Nanobody recognition of a mixed polar and nonpolar site on NSE1

The site on the non-structural maintenance of chromosomes element 1 homolog (NSE1) from Cunninghamellaceae posed a problem of mixed chemistry. Methionine and leucine lay among acidic and basic side chains, so a nanobody had to cover nonpolar surface without stranding charges away from water. All structures here were modeled, and every effect on binding is a prediction drawn from them, not a measurement.

Target sequence: MADHTYTNAHRLFVQSLLSHQILNEDKALEIYEKVCTLANAQPTDFALFVGEINHRINEYDMALRRGHDQQSGQEVIAFVNTKPDDLAQLATRYDANQITFLRRLIEMIVMADDEAFSVRSLAAIQLGQRMEPTMTSRATEEFLDQLVADRWLVVTSSGVYGFGTRALLELAGYLRDQFPDAIKECLMCTDLVTIGERCDLQPCAVRIHLHCAEQLFVNNQRPLVCPECSTSWSRSNTIGLPQS

Starting nanobody: QVQLQESGGGLVMTGGSLRLSCAVSGRTSSVFAIAWFRQAPGKEREFVSGMPPYSHREYSADSVKDRFTISRDKTKNTVYLQMNSLKPEDTAVYYCAASPPFIRKRSFSAEDFDYWGQGTQVTVSS

Predicted starting complex, target first:
């Protein structure tokens, strides 16, 4: 019954997105218009088009997930595996030692002091030296480069690694299950916050993404106070990788 | 001045699909938590699916999980409920609702929603 809505445009879009893993919305819309043209279909509503794809592919433990890059605020869409309560989906690409390293690296990022949600390259190399079998500095650096290329991590020019948007979209369930207290949900959108603003009152758990705070305080002109505790909100008390 | 207008209801066979639309006017839909509720004859109104403000994250009742999806198109200022694999027990009047702006609750209780549409009838026949 629903198969009448699933066309060659949907198949071509999925094929394109598979090769990219994650795209910003502008590029995704460009591909959407192109595949509709190739399939002699009129591009009408991208949100419905994504929903039609998900209805078809969810039975294969896959989905297209939309979200925001927490640093830039840009909307993105990613092709994700939906079944993992752990990192098992990565075993097709990484070996067991690499997956164990990644699991420990994720913990270091999440548990970083002052909610920095990041790890310096030296600390990651030291983690590699503690692995069994040991990872050399070169092997660790090569694996970190691979994790950035595969969009699990991002790196700053000063060698600081944080979560890539792919990780936050695809591994959200894993992160929520493993670190329920260390990663807060955004007050506005309820997605995990690894880059954002925090309440100036230290025990307050309110965190808001940069893009959500812009909507709340600038576009909707709400008072600069914490919505939960009314403490003055400076907008300079940030968490995660610094804006650049 | 905020108004919600549902459309897309109708009669459909068991196993079929329908798409409901909720046109939001007066304000950008993204500032609200938006949810669909339904009420069958002789039953209480129940939560179906919802979205938080500024999010693509979906929340769904267990009875419709994996069959219904909610989405938001910000350019059309419209919220959709895609209903697949419909069953006779899905027969109800479906309501689109919006919370007060920036509500912080994670549960979708009907009393937390200020703005309601008029409803659209969905009938699933065997």
């Amino acid at each position: 019954m629903a198969d009448h809505t699933y066309t060659n445009a949907h198949r071509l879009f999925v094929q394109s997105l598979l090769s990219h893993q994650i795209l910003n919305e502008d590029k995704a819309l460009e591909i959407y218009e192109k595949v509709c043209t190739l399939a002699n279909a009129q591009p009408t509503d991208f949100a419905l088009f994504v929903g039609e794809i998900n209805h078809r592919i969810n039975e294969y433990d896959m989905a297209l997930r939309r979200g925001h890059d927490q640093q830039s605020g840009q909307e993105v869409i990613a092709f994700v595996n939906t079944k993992p309560d752990d990192l098992a989906q990565l075993a097709t690409r990484y070996d067991a030692n690499q997956i164990t390293f990644l699991r420990r690296l994720i913990e270091m990022i999440v548990m970083a002091d002052d909610e920095a949600f990041s790890v310096r390259s030296l600390a990651a190399i030291q983690l590699g030296q503690r692995m069994e079998p040991t990872m050399t500095s070169r092997a660790t650096e090569e694996f970190l480069d691979q994790l950035v290329a595969d969009r699990w991590l991002v790196v700053t020019s000063s060698g600081v690694y944080g979560f890539g948007t792919r990780a936050l979209l695809e591994l959200a369930g894993y992160l929520r299950d493993q670190f329920p207290d260390a990663i807060k949900e955004c007050l506005m959108c309820t997605d995990l916050v690894t880059i954002g603003e925090r309440c100036d009152l230290q025990p307050c758990a309110v965190r808001i993404h940069l893009h959500c705070a812009e909507q709340l305080f600038v576009n909707n002109q709400r008072p600069l106070v914490c919505p939960e505790c009314s403490t003055s909100w400076s907008r300079s008390n940030t968490i995660g990788l610094p804006q650049s | 001045q905020v108004q919600l207008q549902e459309s897309g209801g109708g009669l459909v066979m068991t196993g079929g699909s329908l798409r409901l639309s909720c046109a939001v006017s007066g304000r950008t839909s993204s500032v609200f938590a938006i949810a669909w509720f339904r009420q069958a004859p002789g039953k209480e109104r129940e939560f179906v699916s919802g979205m938080p403000p500024y999010s693509h994250r979906e929340y769904s009742a267990d009875s419709v999980k994996d069959r219904f999806t909610i989405s938001r198109d910000k350019t059309k200022n419209t919220v959709y409920l895609q209903m697949n694999s419909l069953k006779p027990e899905d027969t109800a009047v479906y309501y689109c609702a919006a919370s007060p702006p920036f509500i912080r609750k994670r549960s979708f209780s009907a009393e937390d929603f200020d703005y309601w549409g008029q409803g659209t009838q969905v009938t699933v026949s065997s």

Numbering is sequential along each chain, not by an antibody scheme. All mutations were in the nanobody, and each round was compared with the reference, the best design up to that point, initially the starting sequence.

Round 1 combined F32→Y in CDR1 with R57→N in CDR2, and predicted affinity decreased sharply. R57 had formed a salt bridge with target E185 and hydrogen bonds with T190, though near the like-charged R176. Asparagine gave up the bridge but bonded to target C189, T190 and D191. Neither ring at position 32 made steady contact. Framework contacts also changed, leaving the cause uncertain.

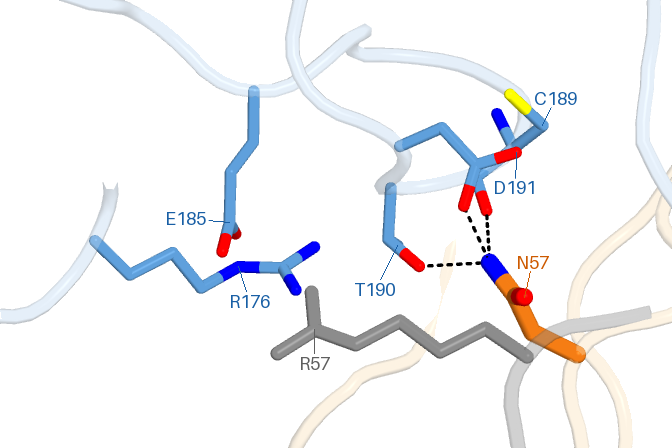
R57→N is shown with target R176, E185, C189, T190 and D191, the old side chain gray, the new one orange and the target blue. Only one of the repeated predictions is pictured each time, with dashes for its possible hydrogen bonds; the text goes by what most predictions agree on, which may be fewer bonds.

In round 2, V31→I in CDR1 and P53→G in CDR2 were strongly disfavored by the calculation. Isoleucine reached target M188, Q215 and N220, where valine had no lasting contact, while position 53 only grazed the target either way. Those contacts did not explain the loss; glycine may have loosened the loop.

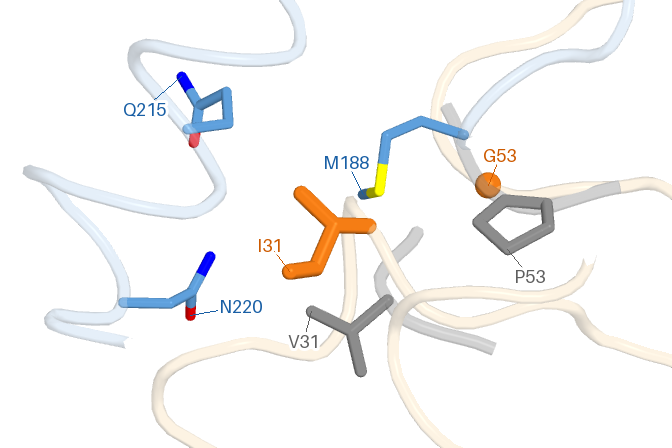
V31→I and P53→G are shown with target M188, Q215 and N220.

Round 3 paired R57→K with R106→W in CDR3, and the predicted effect was strongly negative. Both arginines had formed salt bridges with target E185. Lysine retained the charge and tryptophan did not, but no reliable complex emerged to show what either did.

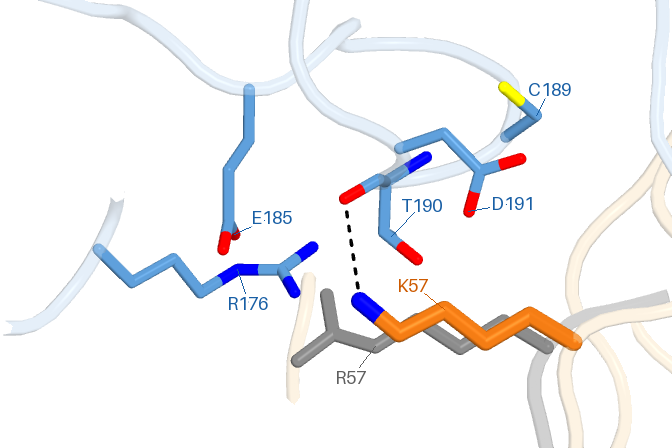
R57→K is shown with target R176, E185, C189, T190 and D191.

With S99→T and R106→D, both in CDR3, predicted affinity decreased in round 4. Position 99 made no steady contact in either form. Aspartate replaced the salt bridge to target E185 with two neighboring negative charges, the likely source of the penalty.

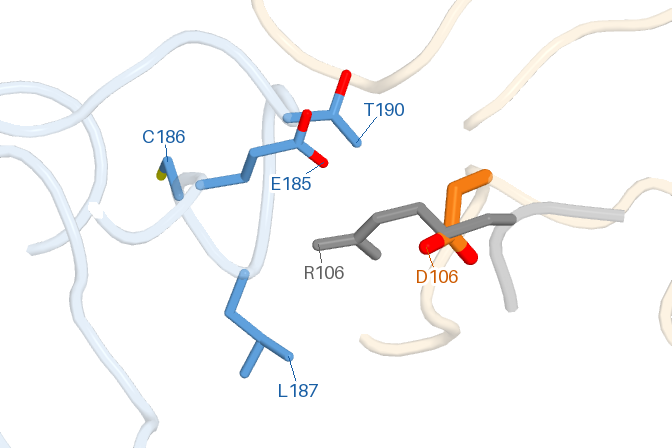
R106→D is shown with target E185, C186, L187 and T190.

Round 5 introduced R27→L in CDR1 and F102→S in CDR3, which the calculation disfavored. Leucine lost the arginine's hydrogen bond to target N220. F102 had rested against target M188, L216, N220 and R222, whereas serine merely brushed L187, presumably leaving nonpolar surface uncovered.

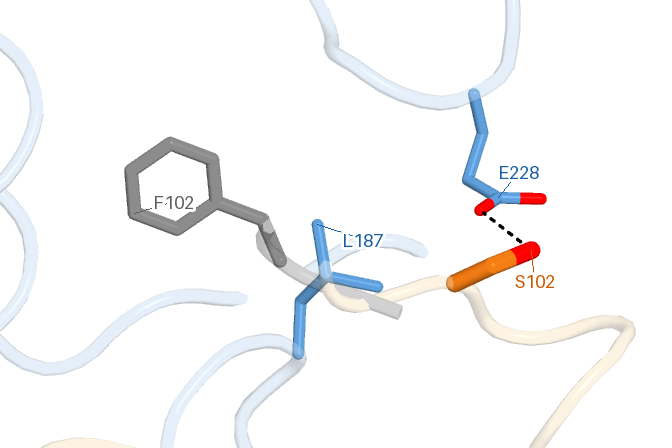
F102→S is shown with target L187 and E228, the old binder superimposed on the new pose.

The CDR2 mutations P52→L and S55→N had a large negative predicted effect in round 6. P52 had lain against target C189 and T190, and S55 had hydrogen-bonded to the C189 backbone. The variant could not be placed with confidence; larger side chains may have crowded this close approach.

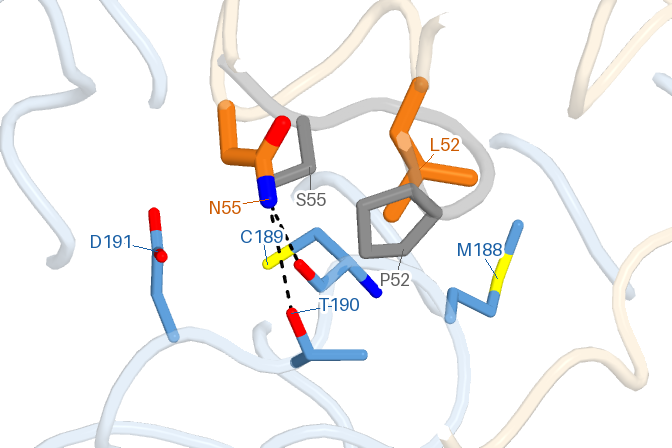
S55→N and P52→L are shown with target M188, C189, T190 and D191.

Round 7 made P53→V, S55→G and R57→S in CDR2, and predicted affinity increased. Valine made no steady contact, glycine surrendered the bond to target C189, and serine exchanged the arginine's contacts for a hydrogen bond to target D191. The nanobody shifted, bringing its F32 onto target M188 and L216. That new nonpolar contact may have outweighed the losses. All three mutations entered the reference.

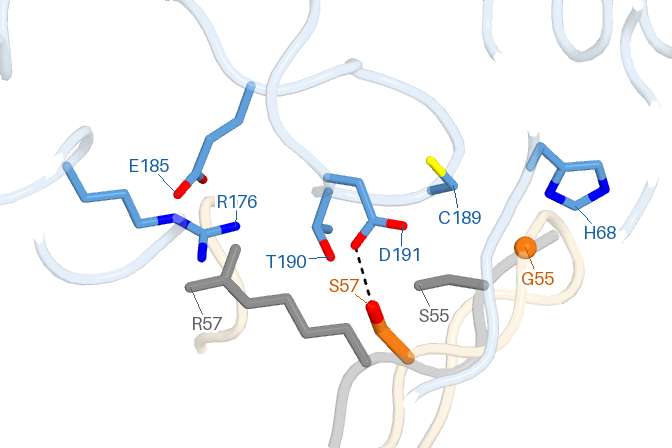
R57→S and S55→G are shown with target H68, R176, E185, C189, T190 and D191.

In round 8, F32→Y and the CDR2 mutation H56→F were favored by the calculation. Tyrosine stayed on target M188 and L216 and added a hydrogen bond to R222; unlike in round 1, the ring was within reach of the site. Phenylalanine lost the histidine's bond to target E75 but lay across R66, G67, H68 and E75, a strand surface plausibly suited to a flat ring. Both were carried forward.

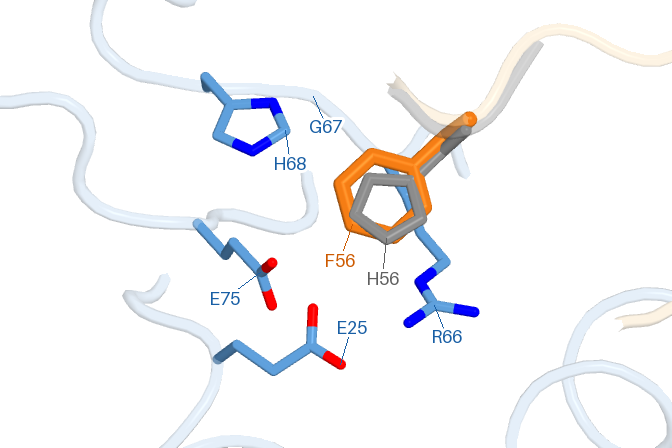
H56→F is shown with target E25, R66, G67, H68 and E75.

For P52→A and Y54→F in CDR2, tested in round 9, the predicted effect was negative. Alanine lost the proline's contact with target C189. Phenylalanine preserved the tyrosine's contacts with target M188, C189, C212, Q215 and L216 but lacked the hydroxyl that had bonded to N220. Either small deletion could have mattered.

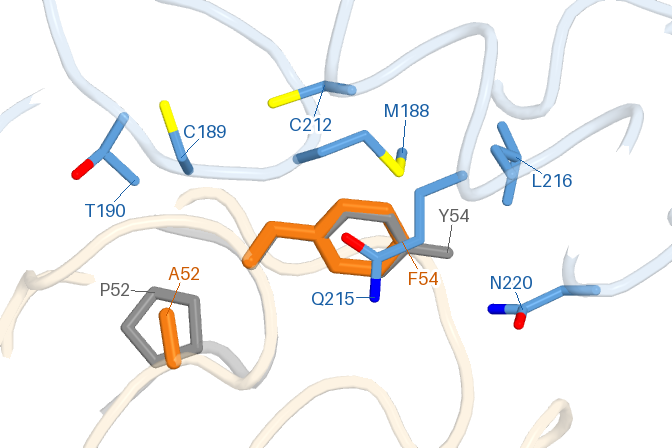
Y54→F and P52→A are shown with target M188, C189, T190, C212, Q215, L216 and N220.

Round 10 combined I34→M in CDR1 with S57→R, and predicted affinity was essentially unchanged. Position 34 remained without steady contact. Arginine regained the bridge to target E185 but lost the D191 bond and again approached R176, effects that may have canceled. The reference stood.

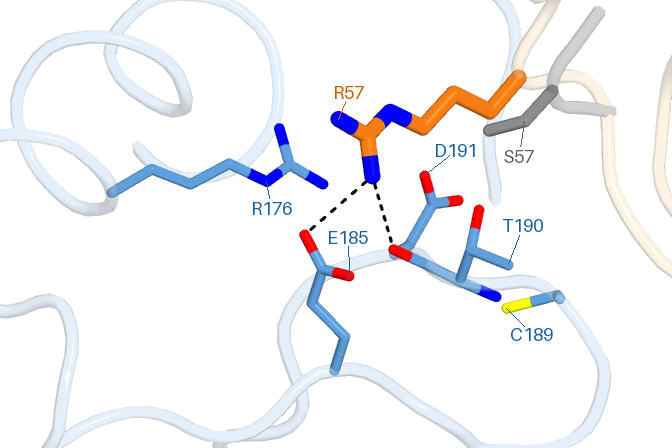
S57→R is shown with target R176, E185, C189, T190 and D191.

Y32→N and G55→N, in round 11, were strongly disfavored by the calculation. The first removed the ring covering target M188 and L216; the second added a side chain where glycine had skimmed target H68 and C189. As with the earlier asparagine at position 55, no dependable binding geometry was found.

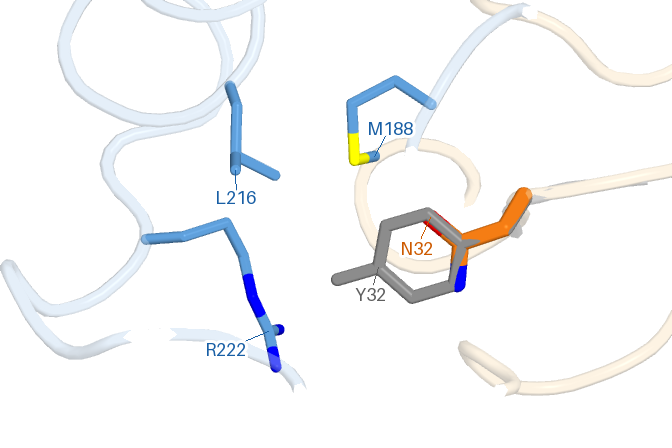
Y32→N is shown with target M188, L216 and R222, the variant superimposed on the earlier design's pose.

Round 12 brought together S29→D in CDR1, F56→Y and S57→P, and predicted affinity decreased greatly. Aspartate weakened contact with target N220, and proline touched target D191 without the serine's hydrogen bond. Tyrosine gained bonds to target E25 and E75. Proline may have strained the loop, but the contacts identified no single cause.

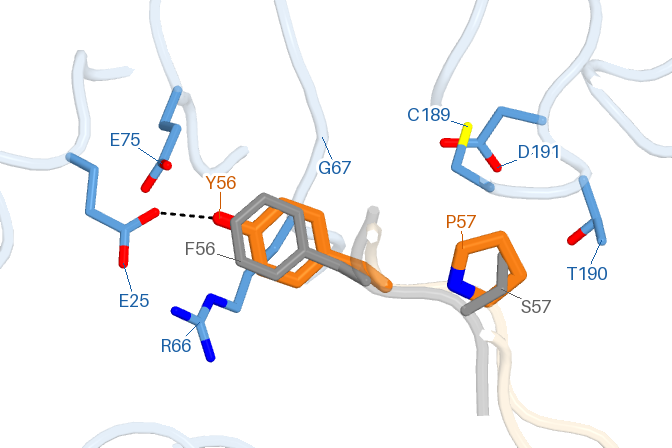
F56→Y and S57→P are shown with target E25, R66, G67, E75, C189, T190 and D191.

The predicted effect of S57→L with R104→Y in CDR3 was neutral in round 13. Leucine leaned on target D191 instead of bonding to it, and tyrosine traded a salt bridge with target E228 for contact with L187 and E228. Added surface contact apparently offset the polar losses, and neither mutation was kept.

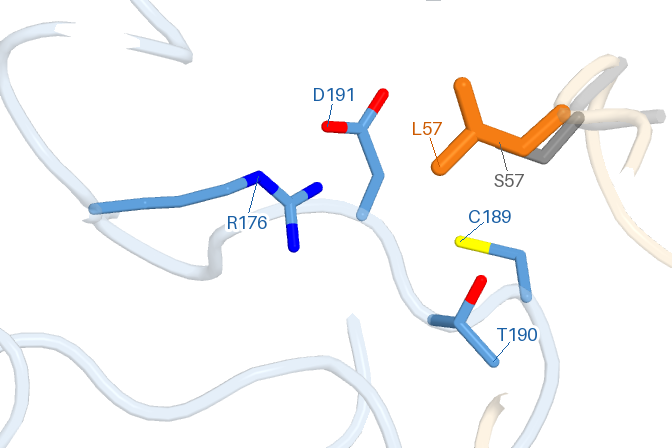
S57→L is shown with target R176, C189, T190 and D191.

In round 14, S57→N and the CDR3 mutation P101→K increased predicted affinity. Serine had bonded only to target D191; the asparagine amide, both donor and acceptor, also engaged T190 and the C189 backbone. Position 101 made no steady contact, though replacing proline could have altered CDR3, whose F102 now reached target L216. The pair joined the reference. Both mutations of round 1 were now present, suggesting that their value depended on the surrounding residues.

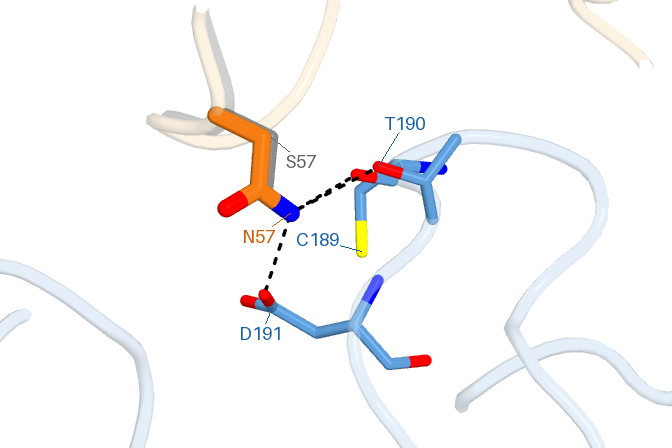
S57→N is shown with target C189, T190 and D191.

Round 15 tested F56→H, R104→K and R106→E, and the calculation disfavored them. Histidine recovered its bond to target E75 but lost contact with H68. Lysine failed to maintain the salt bridge to target E228, and glutamate lost the one to E185. The costs could not be separated.

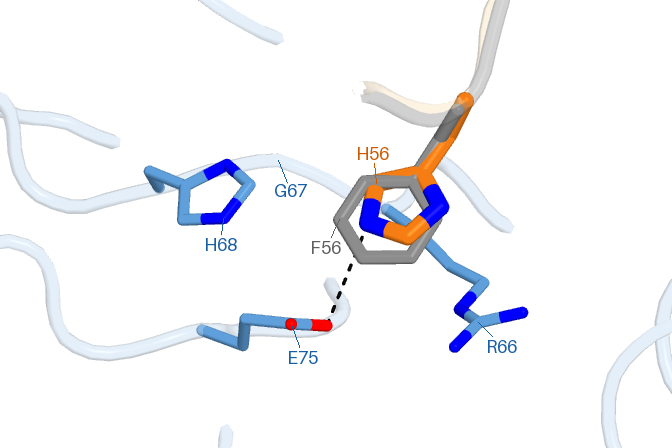
F56→H is shown with target R66, G67, H68 and E75.

The best design was that of round 14, carrying F32→Y, P53→V, S55→G, H56→F, R57→N and P101→K. Its interface was modeled with confidence, and its predicted affinity was far above that of the start.

Final nanobody: QVQLQESGGGLVMTGGSLRLSCAVSGRTSSVYAIAWFRQAPGKEREFVSGMPVYGFNEYSADSVKDRFTISRDKTKNTVYLQMNSLKPEDTAVYYCAASPKFIRKRSFSAEDFDYWGQGTQVTVSS

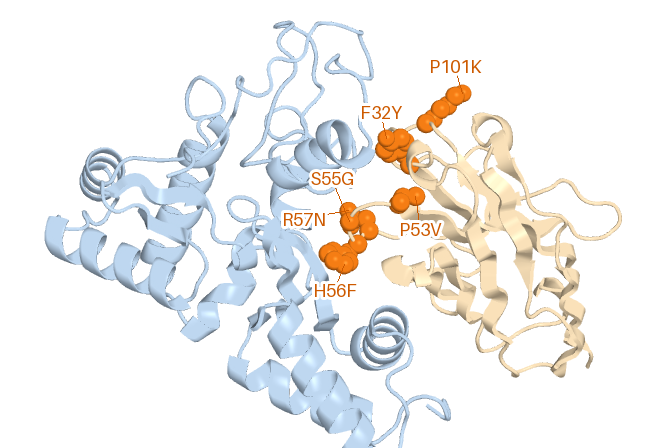
The final complex is shown with the target pale blue, the nanobody pale orange and side chains differing from the start as orange spheres.

Taken together, the predictions favored aromatic cover with polar anchors around it. Nanobody Y32, Y54 and F102 surrounded target M188 and its neighbors, both tyrosines bonding to N220, while F56 lay over the target strand at R66 to H68. P52 and a small residue at 55 suited the close approach to target C189. Position 57 accepted several side chains, with asparagine bonding to target C189, T190 and D191 in the best design. R106 paired with target E185, whereas the bridge from R104 to target E228 appeared replaceable by an aromatic contact. The changes to avoid were acidic residues at 106, loss of the rings at 32 or 102, and enlargement at 52 or 55, although each was tested only alongside other mutations.